# Antibody Fv designs against an NAD(P)-dependent oxidoreductase

The target is an NAD(P)-dependent oxidoreductase from Pseudomonadota.

Target sequence: MVNQLCIAGIVQGLAEGMALAKAADLNIPAVMETIAEAAAGSWQMSNRWKTMAAGEYEFGFAVDWMRKDLGIALREVSRLGGTAPLAALVDQFYADVQHEGGGQWDTSSLLTRLQR

Starting Fv, numbered sequentially along each chain: VH: QVQLTESGPGLVAPSQSLSITCTVSGFSLTEYEVHWVRQPPGKGLEWLVVISIFGSTAYNSALKSRLSISKDNSKSQVFLKMNSLQTDDTAMYYCARLDGDYYWGQGTTLTVSS VL: DIELTQSPATLSVTPGDSVSLSCRASQSIKKNLHWYQQKSHESPRLLIKYATKLASGIPSRFSGSGSGTDFTLSINSVETEDFGMYFCQQNDGIKFTFGGGTKLEIK

Modelled complex:
């Protein structure tokens, strides 16, 4: 479950970065290929930026799964007397994706919340 | 090249337990979830269980009390266990990857008979 | 769990006919519906993903339509290699379900 807590933050950060790049009309491939090789890079960035740019989410690790896993992780954090406030917030963002009908979309579908 | 291969006991007596192993190659159990599906002779497909890339599980509600699934990522193996076997558990048992490109194993036949 | 009902149970046709197979879900599954073909002594073969998307390597005479609770697989000009079993499968949520199947047989 540690992995799921980390992924929640990574993918939300990636989605916000992608939303900014789109709003500023940047060269998405150039930006993402450069950043992927630097300190902000991640497996999620390298393997999802193209599909996110294309709006493709019908694959991968489903939002429904991610929410089940985050629920387990958040309960365990609470049982141990800790907190995971970013993961709790991102879990609610995934609930928004579910309400839009995206329960089967890949976890990178957080970007859909940030677009008109 | 993606492959899934089921290995099981073939014949089991009623009330005993089943253990079937799915060995995968050409992909990692850290990248794709694996499903178990069975098919009784001459009948339709019945979904049994899934194990996610991170080890979370979900079960067919009618069979949940008798099923368990686990995996060993380093051995590329997924394990299905079913308790309290009856003759109507006789079926072909498949493991499958049902994401990206879809792949099914060849299946392994389980016969439950005294 | 979500139930899928396929109809008809058996469909007898002549090669060259066009046919439609039905799958109905017990609740809305949006477009989370997939179609498979299974020939005797073979594993299932994916035909259609997400109600309408043709799977890789599948002939264009196959097509899918529908959303919500009612779904259709269409085969334009059935060929002799198309006879066999057809199943629908849903993944709306984590748990999967299969329909009971439709047998497509030569008349």
């Amino acid at each position: 479950m540690v992995n799921q807590l980390c992924i929640a933050g990574i993918v939300q950060g990636l989605a916000e970065g992608m939303a900014l790049a789109k709003a500023a009309d940047l060269n998405i491939p150039a930006v993402m290929e450069t950043i992927a090789e630097a300190a902000a890079g991640s497996w999620q960035m390298s393997n999802r930026w193209k599909t996110m740019a294309a709006g493709e989410y019908e694959f991968g690790f489903a939002v429904d799964w991610m929410r089940k896993d985050l629920g387990i992780a958040l309960r365990e954090v609470s049982r141990l007397g800790g907190t995971a406030p970013l993961a709790a917030l991102v879990d609610q963002f995934y609930a928004d994706v579910q309400h839009e009908g995206g329960g089967q979309w890949d976890t990178s579908s957080l970007l859909t919340r940030l677009q008109r | 090249q993606v492959q899934l291969t089921e290995s099981g006991p073939g014949l089991v007596a009623p009330s005993q337990s089943l253990s079937i192993t799915c060995t995968v190659s050409g992909f990692s159990l850290t990248e794709y979830e694996v499903h178990w599906v069975r098919q009784p002779p001459g009948k339709g497909l019945e979904w049994l269980v899934v194990i996610s890339i991170f080890g979370s599980t979900a079960y067919n509600s009618a069979l949940k009390s008798r099923l368990s699934i686990s995996k060993d990522n380093s051995k590329s193996q997924v394990f299905l266990k079913m308790n309290s076997l009856q003759t109507d558990d006789t079926a072909m048992y498949y493991c499958a990857r049902l994401d990206g490109d879809y792949y099914w194993g060849q299946g392994t036949t389980l016969t439950v008979s005294s | 769990d979500i139930e899928l009902t396929q109809s008809p149970a058996t469909l007898s046709v002549t090669p060259g006919d066009s046919v439609s197979l039905s799958c109905r879900a017990s609740q809305s599954i949006k477009k989370n519906l997939h179609w498979y073909q299974q020939k005797s002594h073979e594993s299932p073969r994916l035909l259609i993903k997400y109600a309408t998307k043709l799977a890789s390597g599948i002939p264009s005479r196959f097509s899918g339509s529908g959303s919500g609770t009612d779904f259709t697989l269409s085969i334009n000009s059935v060929e002799t290699e198309d006879f066999g079993m057809y199943f629908c499968q849903q993944n709306d949520g984590i748990k999967f379900t299969f329909g009971g199947g439709t047998k497509l047989e030569i008349k």

All structures and binding changes are computed predictions, and none is confirmed by measurement.

## Light-chain K30F

Light-chain K30F is predicted to stabilize the complex, and this design becomes the running best. Both side chains at this CDR-L1 position pack against target G101. An aromatic ring may cover that exposed backbone better than a flexible, charged lysine.

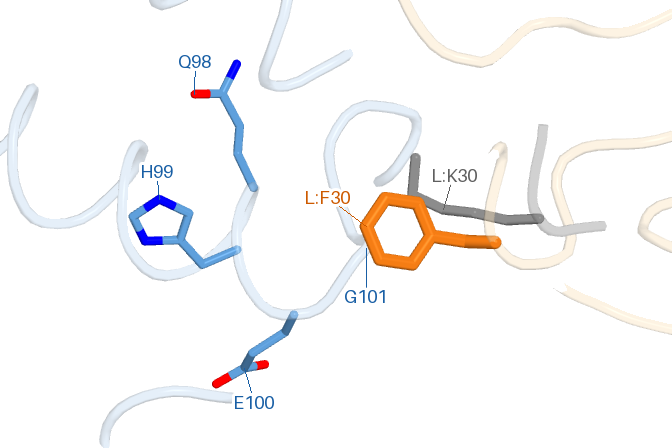
Light-chain K30F near target Q98, H99, E100 and G101, with the old side chain gray, the new one orange and target residues blue. Dashes in these pictures mark polar contacts in a single prediction; only those that persist from model to model count as bonds in the text.

## Heavy-chain S52G + F54Y + D99E + light-chain N91L

Predicted affinity decreases sharply with this combination, which is discarded. Heavy-chain G52 loses most of the serine's packing on target W65, and E99 loses the hydrogen bond to the target G60 backbone. Light-chain L91 keeps only its backbone hydrogen bond and packing with target Q104. Heavy-chain Y54 adds a bond to target N3, but the individual effects cannot be separated.

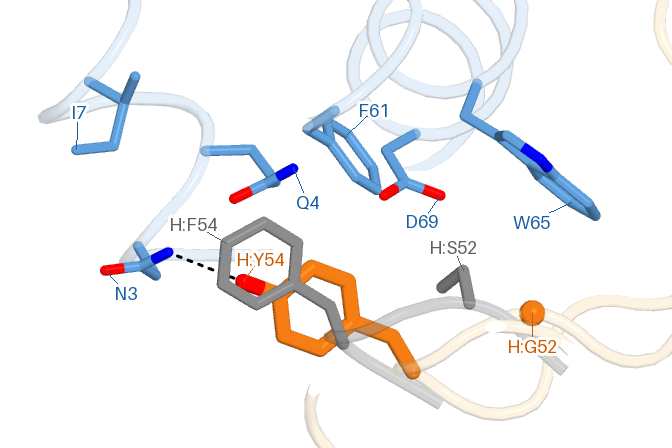
Heavy-chain F54Y and S52G with target N3, Q4, I7, F61, W65 and D69.

## Heavy-chain D99E

Alone, heavy-chain D99E is predicted to destabilize the complex and is not kept. In CDR-H3, D99 packs on target F59 and hydrogen-bonds to the G60 backbone, whereas glutamate only grazes both. Light-chain N91 also loses a bond to target Q104. The longer side chain probably leaves its carboxylate poorly placed.

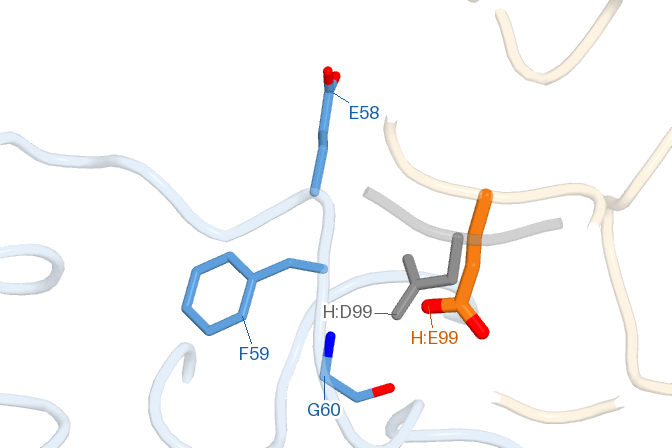
Heavy-chain D99E beside target E58, F59 and G60.

## Light-chain F30Y

Light-chain F30Y leaves predicted affinity essentially unchanged, so F30 stays. Tyrosine packs on target G101 as phenylalanine does, suggesting that the ring matters and the hydroxyl adds little.

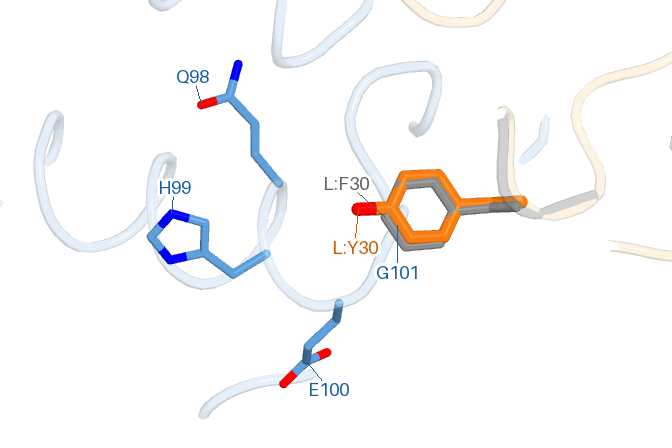
Light-chain F30Y beside target Q98, H99, E100 and G101.

## Heavy-chain S52D + F54L + S56G + light-chain Y50F

These edits are predicted to destabilize the complex strongly and are dropped. In the running best, heavy-chain S52 and S56 pack on target W65, S56 hydrogen-bonds to D69, and F54 lies against Q4 and F61. Light-chain Y50 packs on target E58. The variant cannot be placed reliably on the target, so disruption of the CDR-H2 surface is only a plausible explanation.

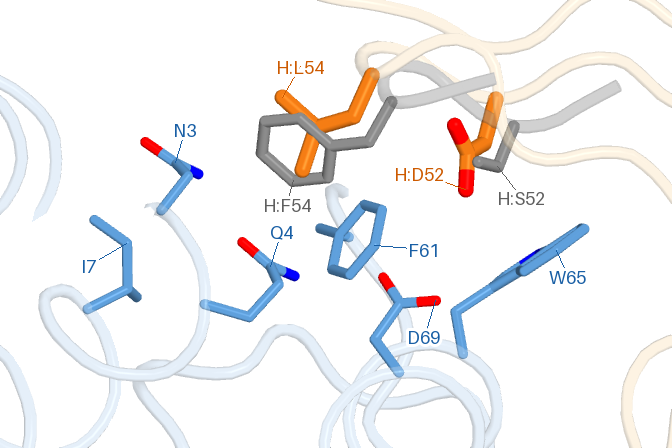
Heavy-chain F54L and S52D with target N3, Q4, I7, F61, W65 and D69.

## Heavy-chain E33P

Heavy-chain E33P causes a large decrease in predicted affinity and is set aside. The CDR-H1 glutamate hydrogen-bonds to target W65. Proline cannot supply that side-chain bond and may distort the backbone, although the modelled binding mode is too uncertain to distinguish these effects.

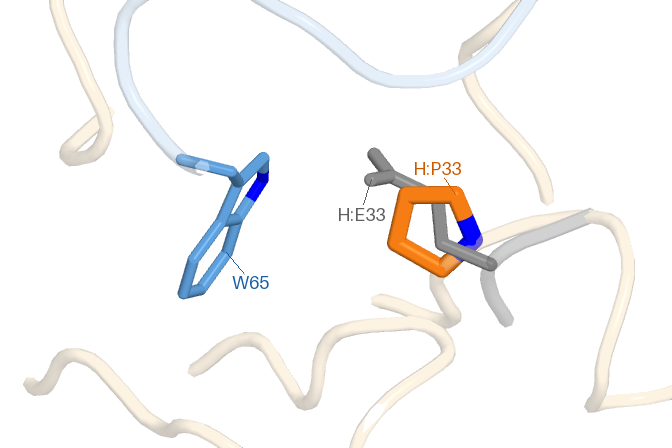
Heavy-chain E33P and target W65.

## Light-chain N91S

With light-chain N91S, predicted affinity decreases, and N91 is retained. Serine preserves this CDR-L3 position's packing and backbone hydrogen bond with target Q104 but loses the side-chain bond, probably because it is too short. A new bond from light-chain N32 to the target G101 backbone apparently does not compensate.

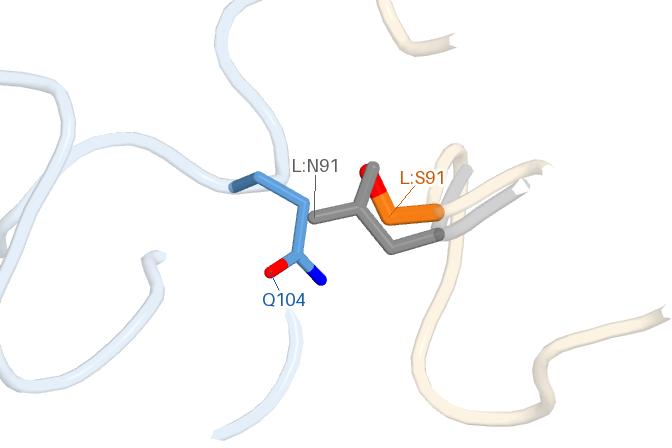
Light-chain N91S and target Q104.

## Light-chain K53N

Light-chain K53N is predicted to stabilize the complex substantially, giving a new running best. The CDR-L2 lysine forms a salt bridge with target E58, while asparagine has no persistent target contact.

Other contacts rearrange. Heavy-chain E31 gains a backbone-to-backbone hydrogen bond with target G60, Y32 packs on F59, and E33 bonds to Q104. Heavy-chain F54, S56 and T57 lose their respective contacts with target Q4, D69 and K68. Removing the salt bridge may let the Fv settle more favorably against the target's 58–61 loop.

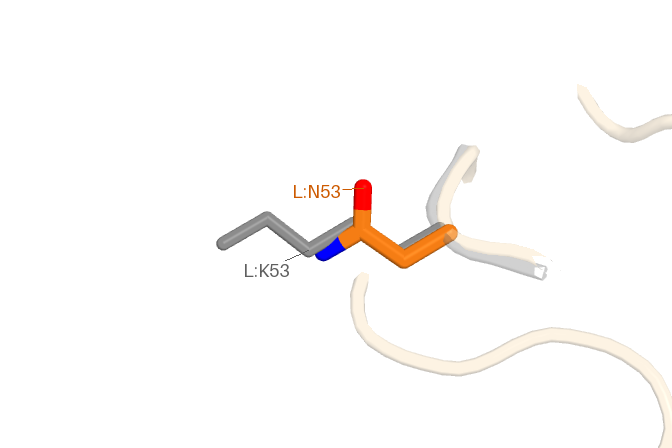
Light-chain K53N, with the old binder overlaid on the new pose and no target residue close enough to draw.

## Heavy-chain S52A + A58V + light-chain Y50N + I94Y

Predicted affinity decreases steeply for this design, and the running best stands. Before the edits, heavy-chain S52 packs on target F61 and W65, and light-chain I94 on target D64, W65 and K68. Heavy-chain A58 and light-chain Y50 make only marginal contact. Larger residues at 58 and 94 might crowd target W65, but no dependable complex emerges to identify the cause.

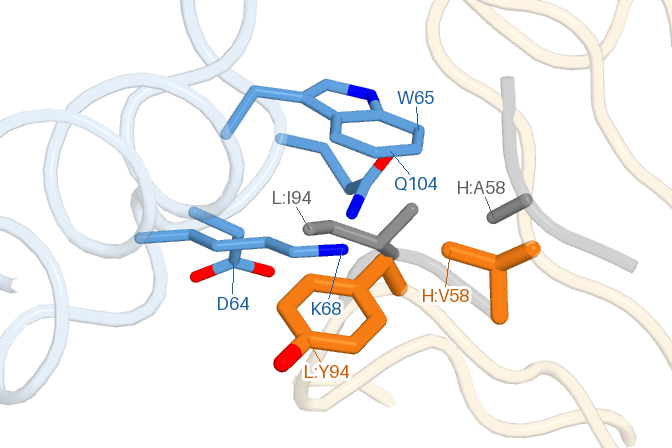
Light-chain I94Y and heavy-chain A58V with target D64, W65, K68 and Q104.

## Heavy-chain E31Q

Heavy-chain E31Q has no appreciable effect on predicted affinity and is not adopted here. Both residues bond to target G60 through the backbone, which probably explains why removing the side-chain charge matters little.

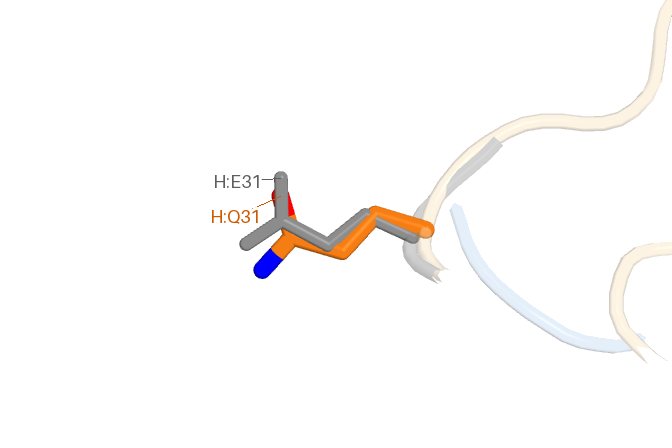
Heavy-chain E31Q, with no target residue near enough to draw.

## Light-chain D92H

Light-chain D92H is predicted to destabilize the complex markedly and is not carried forward. The CDR-L3 aspartate only brushes target D64, and histidine brushes D64 and Q104. Light-chain F96 loses its packing on target Q104, but these small changes do not clearly explain so large an effect.

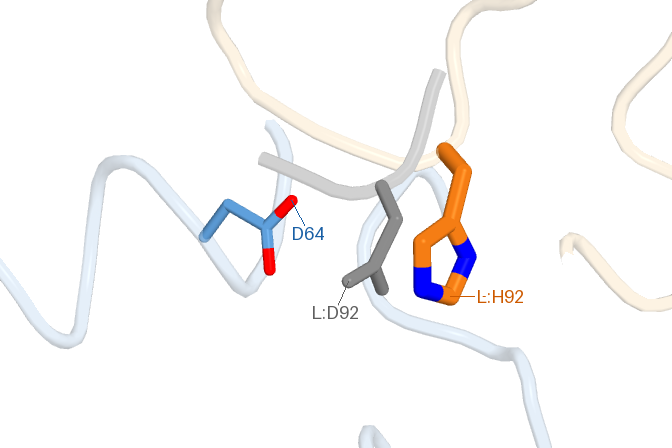
Light-chain D92H and target D64.

## Light-chain N91F

A large decrease in predicted affinity follows light-chain N91F, so asparagine stays. In the current pose, N91 lightly contacts target D64 and Q104, whereas phenylalanine packs on Q104. Heavy-chain E33 loses its bond to Q104, and light-chain N32 its packing on target G101, although heavy-chain D99 no longer sits close to the like-charged target E58. The bulky, nonpolar ring may displace its neighbors at this polar site.

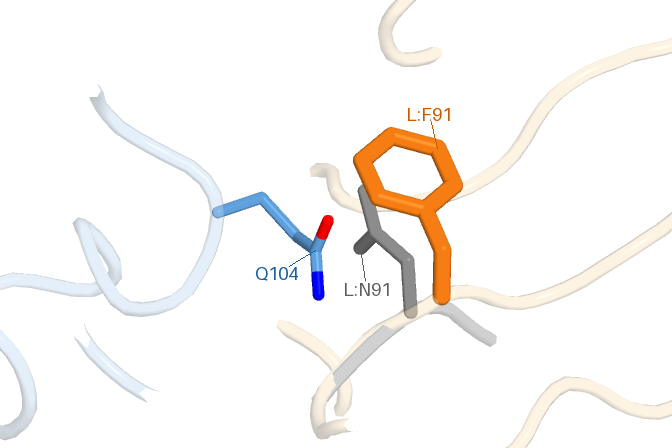
Light-chain N91F and target Q104.

## Heavy-chain E31Q + D99Q + light-chain Y50M + D92H

Predicted affinity increases with this combination, and all four edits enter the running best. Heavy-chain D99, now bonded to the target F59 backbone, lies against the similarly charged E58. Neutral Q99 avoids that repulsion, packs on F59 and bonds to the G60 backbone. Light-chain M50 packs on target G101, which tyrosine only skims. Heavy-chain Q31 and light-chain H92 keep their predecessors' contacts, while the heavy-chain E33 bond to target Q104 and light-chain N32 packing on G101 are lost.

Individually, E31Q is neutral and D92H strongly unfavorable in the predictions. D99Q, Y50M or an interplay among the edits therefore probably supplies the gain, but neither of those two is tested alone.

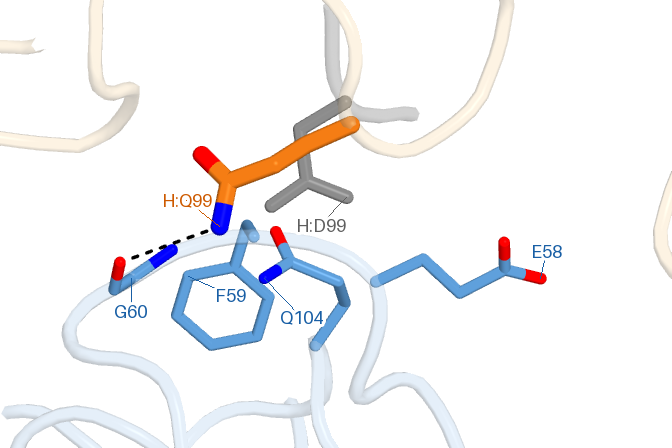
Heavy-chain D99Q with target E58, F59, G60 and Q104.

## Heavy-chain I53Y

Heavy-chain I53Y is predicted to destabilize the complex severely and is discarded. Both residues pack on target G60 and F61, and light-chain N91 and G93 even gain backbone bonds to target Q104. The contacts do not explain the loss, though tyrosine may be too large for this CDR-H2 position.

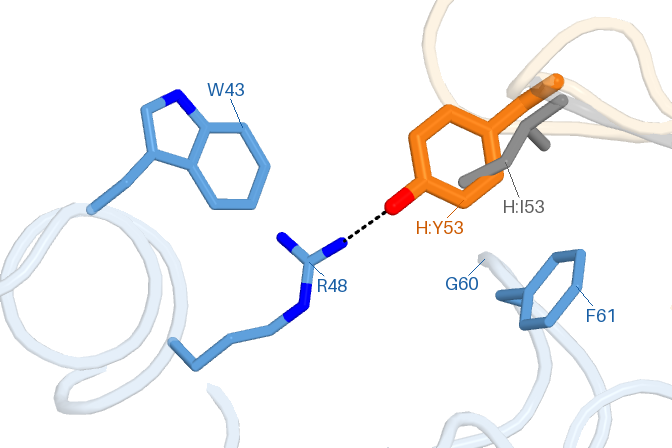
Heavy-chain I53Y with target W43, R48, G60 and F61.

## Heavy-chain Y32F

Predicted affinity is about the same with heavy-chain Y32F, and the running best is unchanged. Either ring packs on target F59, so the hydroxyl appears dispensable. Heavy-chain E33 regains its bond to target Q104 without evident benefit.

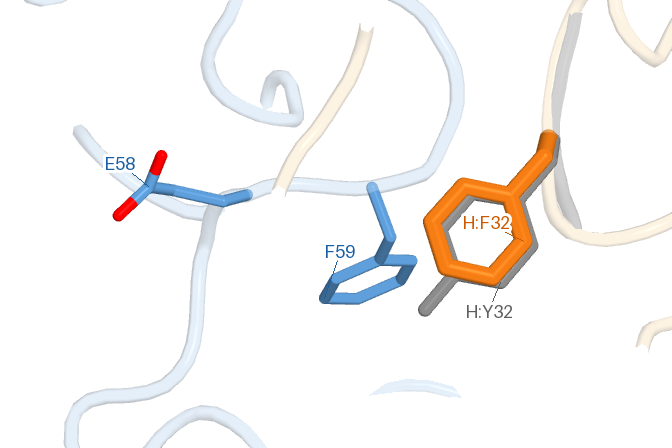
Heavy-chain Y32F beside target E58 and F59.

## Final design and target preferences

The overall best carries heavy-chain E31Q + D99Q and light-chain K30F + Y50M + K53N + D92H. Its predicted affinity is far higher than that of the starting Fv, and its interface is modelled with confidence.

Final sequence: VH: QVQLTESGPGLVAPSQSLSITCTVSGFSLTQYEVHWVRQPPGKGLEWLVVISIFGSTAYNSALKSRLSISKDNSKSQVFLKMNSLQTDDTAMYYCARLQGDYYWGQGTTLTVSS VL: DIELTQSPATLSVTPGDSVSLSCRASQSIFKNLHWYQQKSHESPRLLIKMATNLASGIPSRFSGSGSGTDFTLSINSVETEDFGMYFCQQNHGIKFTFGGGTKLEIK

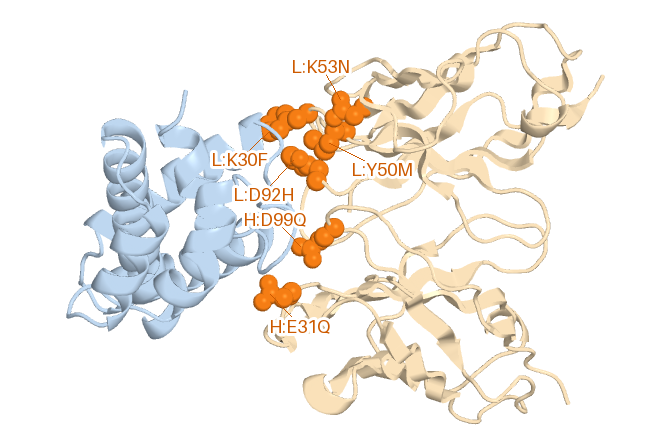
The final complex, with the target pale blue, the binder pale orange and side chains that differ from the start as orange spheres.

At the target's 58–61 loop, the predictions favor backbone hydrogen bonds and close packing. Heavy-chain Q31 and Q99 bond to G60, and G100 bonds to E58. An aromatic residue at heavy-chain 32 covers target F59, while I53 and F54 cover F61, with F54 also reaching W43. Neutral glutamine at heavy-chain 99 appears to suit the neighborhood of target E58, which pairs with light-chain framework K49.

Target W65, on a helix, is held by a hydrogen bond from heavy-chain E33 and packing from V50, S52, S56 and light-chain I94. I94 also contacts target D64 and K68, and the light-chain G93 backbone bonds to D64. Around target residues 98–104, the predictions favor an aromatic ring at light-chain 30, now against Q98 and H99, and asparagine at 91 beside Q104. Light-chain M50 and F96 add packing on target G101 and Q104, respectively.

The predictions disfavor proline at heavy-chain 33, tyrosine at 53 and glutamate at 99. On the light chain, they disfavor serine or phenylalanine at 91, D92H without its accompanying edits, and lysine rather than asparagine at 53, despite the salt bridge it forms.